Biochemist: The target is a Crp/Fnr family transcriptional regulator from Alphaproteobacteria, possibly just one domain of it. Its sequence is: MSQSGIASICAALRHLLPFAELADVELETIARHGKMRRYEPGTLILPKAKIANMLVVQMAGSAVIEQTGEANTQPAPAIFDASGLLFGLEAVGDYVAGPDGLEALLFAKPHVYTMALECPSFTVGLLRMQEGDAR

The starting design is a 70-residue minibinder: SIRRRLSEAFEELLRRLEKSGFKDKKLQRLLRRLLESIFDHIAEEGGPSSEEDLERIRRFLERFIRLFLN

This is the structural model for those sequences.
């Protein structure tokens, strides 16, 4: 990942939990391990009843959470179904890329756990994110 | 057993964190859930040493507690 790319990613993450608790050096280190991916509009990213295996950080665009005939739009920056990833819970609905698509920064579950153990500030961020949203 | 040793380590962590000013009970409960999930994941992968995993958790605890010391 280029230096200008990493600077843009860090700027986008600066105020989003769990990244908001990190010092700048910690944020850069963690962000370098993420993988950018673009999803075309309407792409199914996380199916209902599946357990997430990636932390999906929405960097641009939006996600739509479809549940029992209802659709709720979540604009970037945001993270979807972190509780499912961290605690092995089934997704309550389909997460679909919104009408303008979605650009996301992805971290594999084992790597998220490694980052949590190796960077306590990241763990504080994960806990604060879950405090408002834990199932 | 290794599971019992892990549980004992978590209880000691929580006592030390509370004394250090980390008193939010909901966050304490979430921390326990998170660490248990991480350990279960490591155990499922068939890691080579439970002692190495416990030491990783012990190092985490020492560093985590420092965030709350004044």
């Amino acid at each position: 990942m280029s230096q200008s790319g990493i600077a843009s990613i860090c700027a986008a993450l600066r105020h989003l939990l769990p990244f908001a608790e990190l010092a700048d050096v910690e944020l850069e280190t963690i962000a370098r391990h993420g993988k950018m991916r673009r999803y075309e509009p309407g792409t199914l990213i996380l199916p209902k009843a599946k357990i997430a295996n990636m932390l999906v950080v929405q960097m641009a665009g939006s996600a739509v959470i479809e549940q029992t005939g209802e659709a709720n739009t979540q604009p970037a920056p945001a993270i979807f179904d972190a509780s499912g990833l961290l605690f092995g819970l089934e997704a309550v609905g389909d997460y679909v890329a919104g009408p303008d698509g979605l650009e996301a920064l992805l971290f594999a579950k084992p790597h998220v756990y490694t980052m949590a153990l190796e960077c306590p500030s990241f763990t504080v961020g994960l806990l604060r994110m879950q405090e408002g949203d834990a199932r | 057993s290794i599971r019992r040793r892990l549980s004992e380590a978590f209880e000691e962590l929580l006592r030390r964190l509370e004394k250090s000013g980390f008193k939010d009970k909901k966050l304490q409960r979430l921390l326990r859930r998170l660490l248990e999930s991480i350990f279960d994941h490591i155990a499922e992968e068939g890691g080579p040493s439970s002692e190495e995993d416990l030491e990783r958790i012990r190092r985490f605890l020492e560093r985590f507690i420092r965030l709350f010391l004044n």

Where do they meet?

Structural biologist: On a mostly helical surface. The target offers L86, F87 and a largely nonpolar stretch including Y113, A116, L117, P120, T123, V124 and L127, followed by E131. The binder covers it with its second and third helices. Every structure and binding outcome here is computed, and none is measured.

Biochemist: The first trial makes two changes to the binder, S37->A and I42->L. What happens?

Structural biologist: The design is predicted to bind more tightly. In helix 2, S37 hydrogen-bonds to the backbone of the target's L86, whereas alanine only grazes L86, F87 and Y113. Position 42 brushes the target's L117 either way, and the binder's R33 gains a hydrogen bond to the backbone of the target's R135. Alanine may suit the helix and its nonpolar surroundings, but neither change can be credited alone. Both enter the parent sequence, the running best against which each trial is compared.

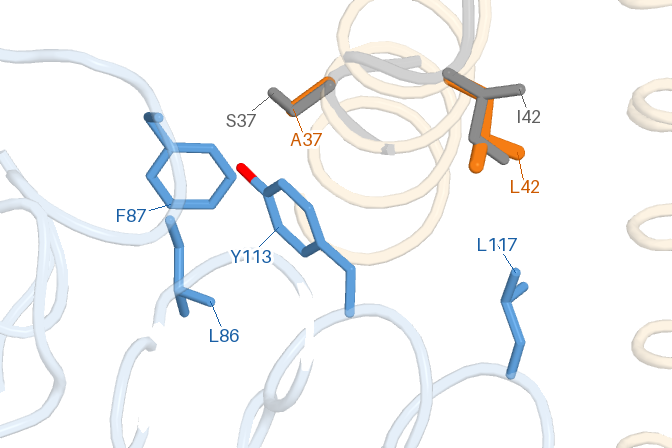
S37->A and I42->L near the target's L86, F87, Y113 and L117, with old side chains gray, new ones orange and target residues blue. Each close-up shows one of several predicted models, with close polar atoms joined by dashes; the text follows the consensus of the predictions, so the two can differ.

Biochemist: What about L13->A, in helix 1?

Structural biologist: Tighter binding is predicted, so A13 joins the parent sequence. Neither leucine nor alanine makes lasting contact with the target, so the contacts don't explain the gain.

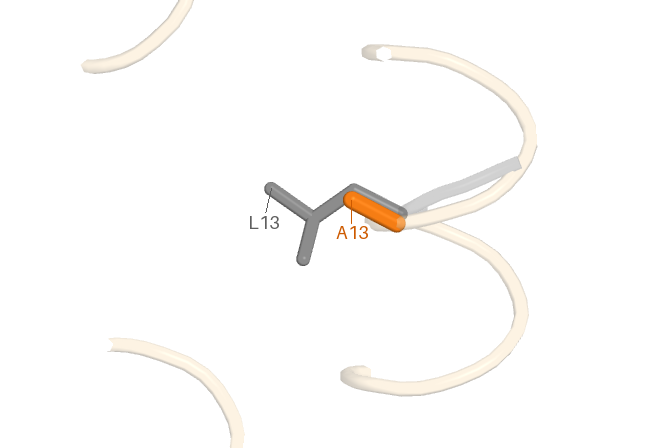
L13->A, with no target residue close enough to be drawn.

Biochemist: And F22->M with K26->F?

Structural biologist: That pair is predicted to bind much more weakly. The binder's loop residue F22 grazes the target's L127, and methionine loses that touch. K26, in helix 2, lies against the target's E131 and hydrogen-bonds to its backbone. Phenylalanine rests on E131, A134 and R135 but offers neither that bond nor a positive charge. Either change could be responsible.

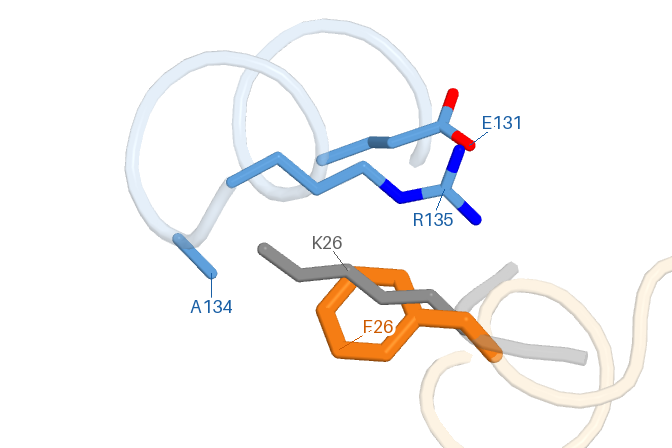
K26->F beside the target's E131, A134 and R135.

Biochemist: How does H41->N fare?

Structural biologist: Predicted binding is about the same, so the parent sequence keeps histidine. H41, in helix 2, sits against the target's P110 and Y113, while the smaller asparagine retains only Y113. The proline contact seems dispensable.

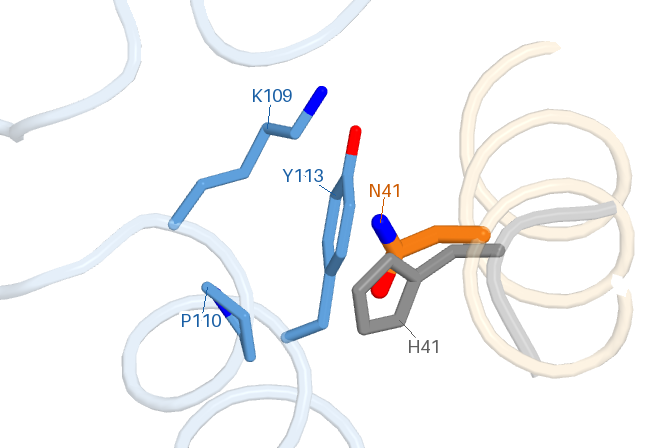
H41->N near the target's K109, P110 and Y113.

Biochemist: What does F60->L do, in helix 3?

Structural biologist: It is predicted to weaken binding sharply. F60 spans the target's A116, L117, P120 and T123. Leucine no longer reaches T123, and the binder's F64 also loses its hold on P120. Being hydrophobic is apparently not enough here, and the ring's breadth probably matters.

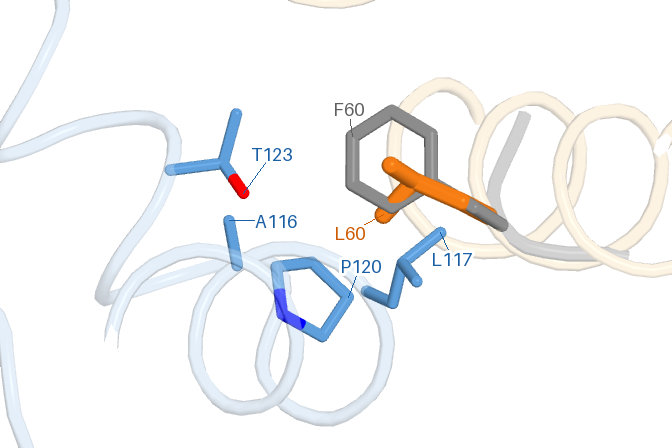
F60->L against the target's A116, L117, P120 and T123.

Biochemist: And I38->A, in helix 2?

Structural biologist: This design is predicted to bind far more weakly. Alanine still meets the target's Y113 and L117, as isoleucine does, and the binder's A37 and I57 settle against Y113 and L117 respectively. A methyl group presumably fills that space poorly, even with the same neighbours.

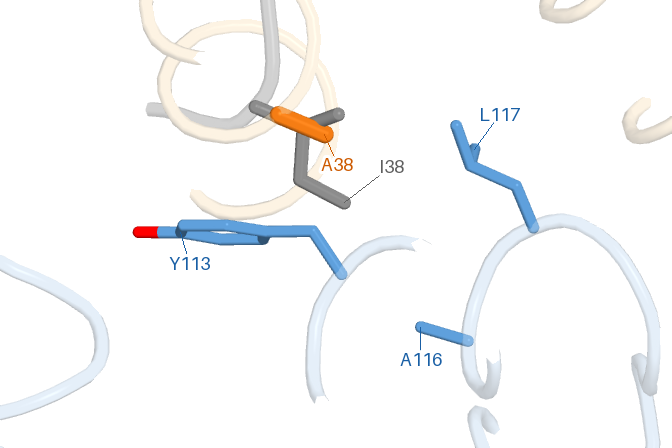
I38->A beside the target's Y113, A116 and L117.

Biochemist: Suppose F22->M comes with L31->A.

Structural biologist: Much weaker binding is predicted. The binder's L31, in helix 2, presses on the target's L127, which alanine only skims and M22 does not steadily reach. The binder's L27 loses L127 too, although its L34 and F68 pick up contact there. Poorer coverage of that leucine is a plausible cause, but the changes can't be separated.

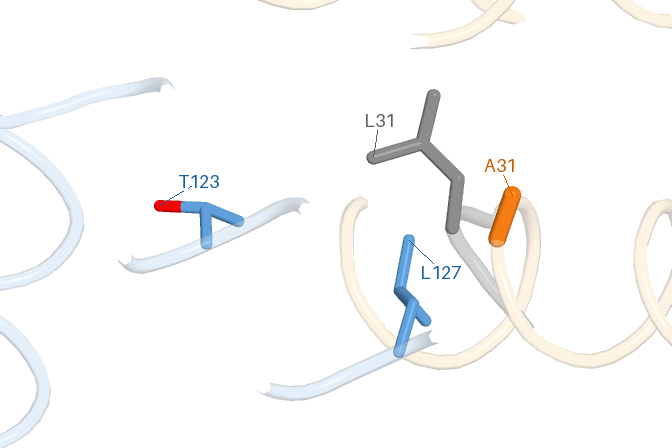
L31->A near the target's T123 and L127.

Biochemist: What about L67->M, in helix 3?

Structural biologist: It makes little difference to predicted binding, and leucine stays. L67 rests on the target's P120, and the longer, flexible methionine also reaches S121 and V124. Extra contacts need not bring a gain.

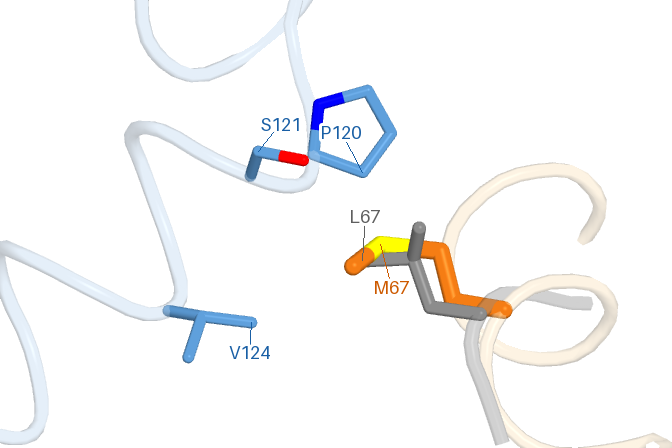
L67->M beside the target's P120, S121 and V124.

Biochemist: Next, L27->K with L31->S?

Structural biologist: Together they are predicted to bind far more weakly. The binder's helix 2 leucines both cover the target's L127, and L27 also meets E131. Lysine merely brushes E131, forming no salt bridge, and serine hardly reaches L127. A new hydrogen bond from the binder's K26 to the backbone of the target's D133 doesn't compensate. Polar side chains probably suit this greasy patch badly, though each one's share is unknown.

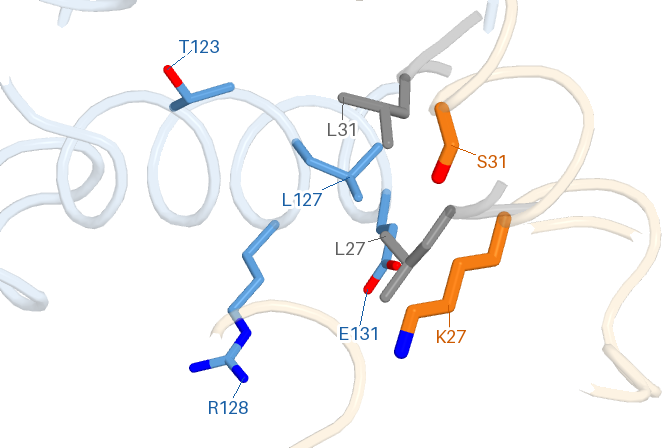
L27->K and L31->S near the target's T123, L127, R128 and E131.

Biochemist: And I38->L with F60->V?

Structural biologist: The prediction is for much weaker binding. L38 keeps isoleucine's contacts with the target's Y113 and L117. Valine at 60 only skims A116, L117 and T123, and the binder's F64 loses P120 and T123. That echoes F60->L, though this trial can't apportion the loss.

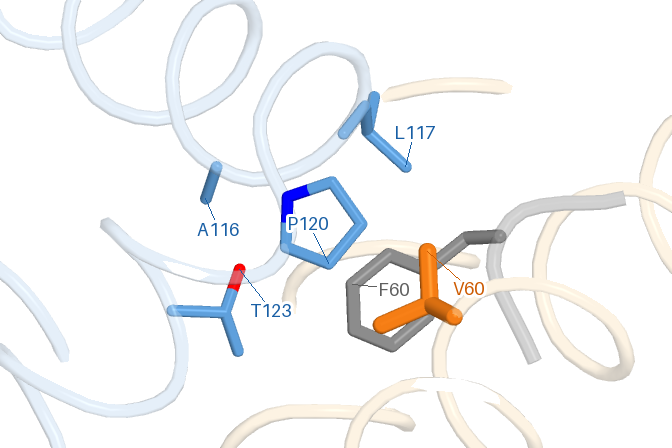
F60->V near the target's A116, L117, P120 and T123.

Biochemist: How about I57->T with F64->L, both in helix 3?

Structural biologist: Binding is predicted to be far weaker. Threonine gives up I57's light touch on the target's L117. F64 covers the target's P120, T123 and V124, while leucine misses V124, which the binder's L67 and F68 now meet. The binder's K26 also loses its hold on E131. The missing ring may matter, but so may the polar threonine.

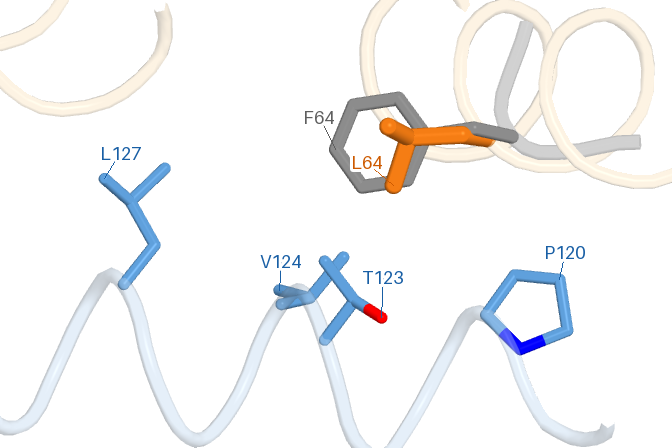
F64->L beside the target's P120, T123, V124 and L127.

Biochemist: What does D24->E do?

Structural biologist: Predicted binding is essentially unchanged, so aspartate stays. This binder loop residue sits near the like-charged E131 of the target. The longer glutamate forms a salt bridge with the target's R128 but remains close to E131, so attraction and repulsion may offset each other.

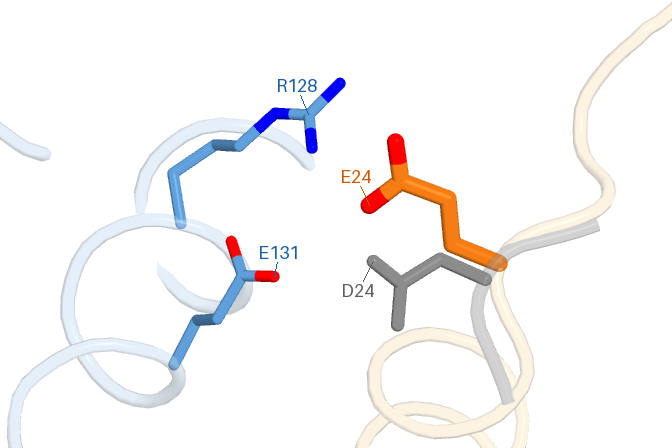
D24->E near the target's R128 and E131.

Biochemist: And I38->F?

Structural biologist: It is predicted to bind much more weakly. The ring keeps the target's Y113 and L117 and adds A116, but the binder's F60 loses A116, and K26 lies less closely against E131. Phenylalanine may crowd F60. With alanine also costly, position 38 seems to need a particular fit.

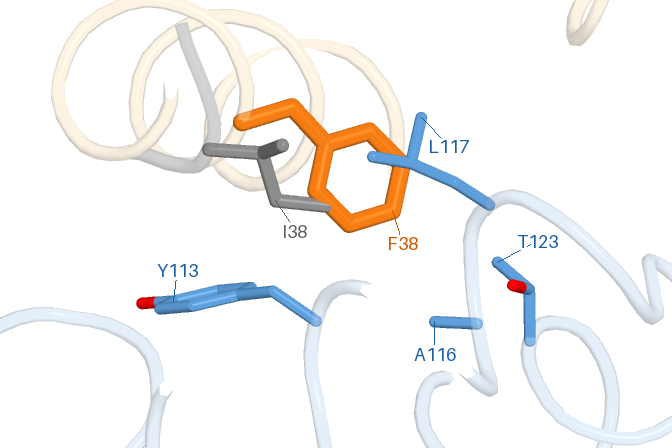
I38->F against the target's Y113, A116, L117 and T123.

Biochemist: What of L42->M?

Structural biologist: The design is predicted to bind about as tightly as the parent sequence, which keeps leucine. Both side chains only brush the target's L117, so this helix 2 position seems peripheral.

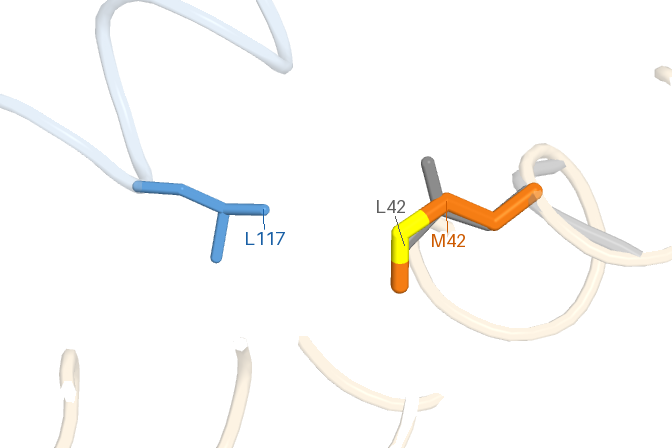
L42->M near the target's L117.

Biochemist: And F22->V with D24->E?

Structural biologist: This pair is predicted to bind more weakly. Valine loses F22's faint contact with the target's L127, and the binder's L27 loses E131. E24 stays near E131, this time without the salt bridge. Since D24->E alone is neutral, F22->V is the likelier cause, perhaps because the ring supports the binder's loop.

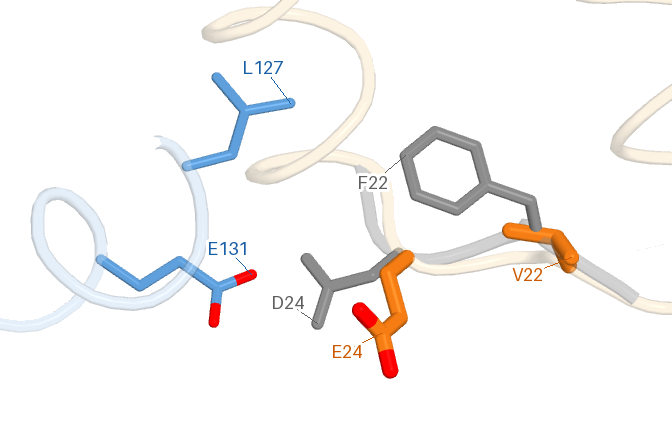
D24->E and F22->V near the target's L127 and E131.

Biochemist: What about I38->L by itself?

Structural biologist: Far weaker binding is predicted. Leucine still meets the target's Y113 and L117, but the binder's F60 loses A116 and P120. Leucine is isoleucine's size but branches differently, so shape appears to count as well as bulk. It also means F60->V can't take sole blame for the earlier pair.

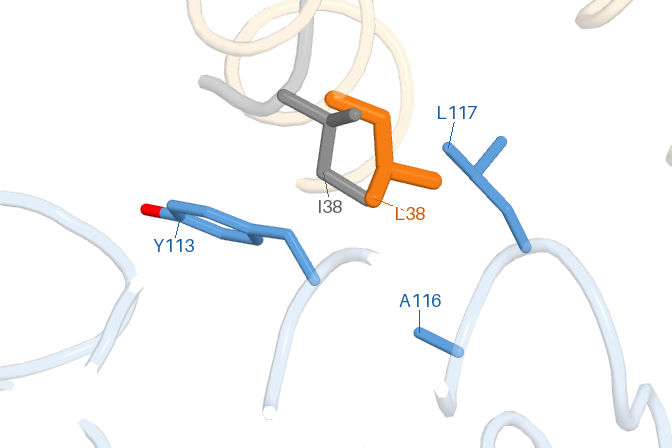
I38->L beside the target's Y113, A116 and L117.

Biochemist: Which design is best overall?

Structural biologist: The one carrying L13->A, S37->A and I42->L. It is predicted to bind far more tightly than the start, with a confidently modelled interface. Its sequence is: SIRRRLSEAFEEALRRLEKSGFKDKKLQRLLRRLLEAIFDHLAEEGGPSSEEDLERIRRFLERFIRLFLN

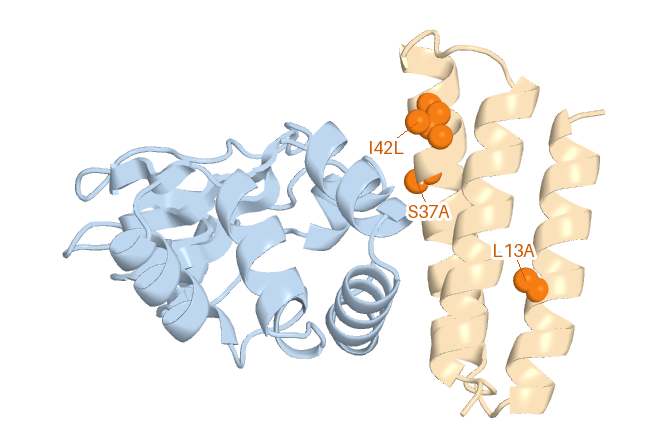
The final complex, with the target pale blue, the binder pale orange and side chains that differ from the start as orange spheres.

Biochemist: So what does this target want from a binder?

Structural biologist: The predictions favor a closely fitted nonpolar face. The clearest needs are isoleucine at binder position 38, against the target's Y113 and L117, and phenylalanine at 60, across A116, L117, P120 and T123. On evidence from paired changes only, they also favor leucines at 27 and 31 over the target's L127, F64 over P120 to V124, K26 beside E131, F22 in the loop and I57 near L117.

Away from that core, they favor alanine at 13, and A37 together with L42. Positions 24, 41, 42 and 67 tolerate the substitutions tried. Avoid resizing or reshaping residue 38, shrinking the aromatic rings, or putting small or polar side chains over L127, and don't expect an extra contact or salt bridge alone to tighten predicted binding.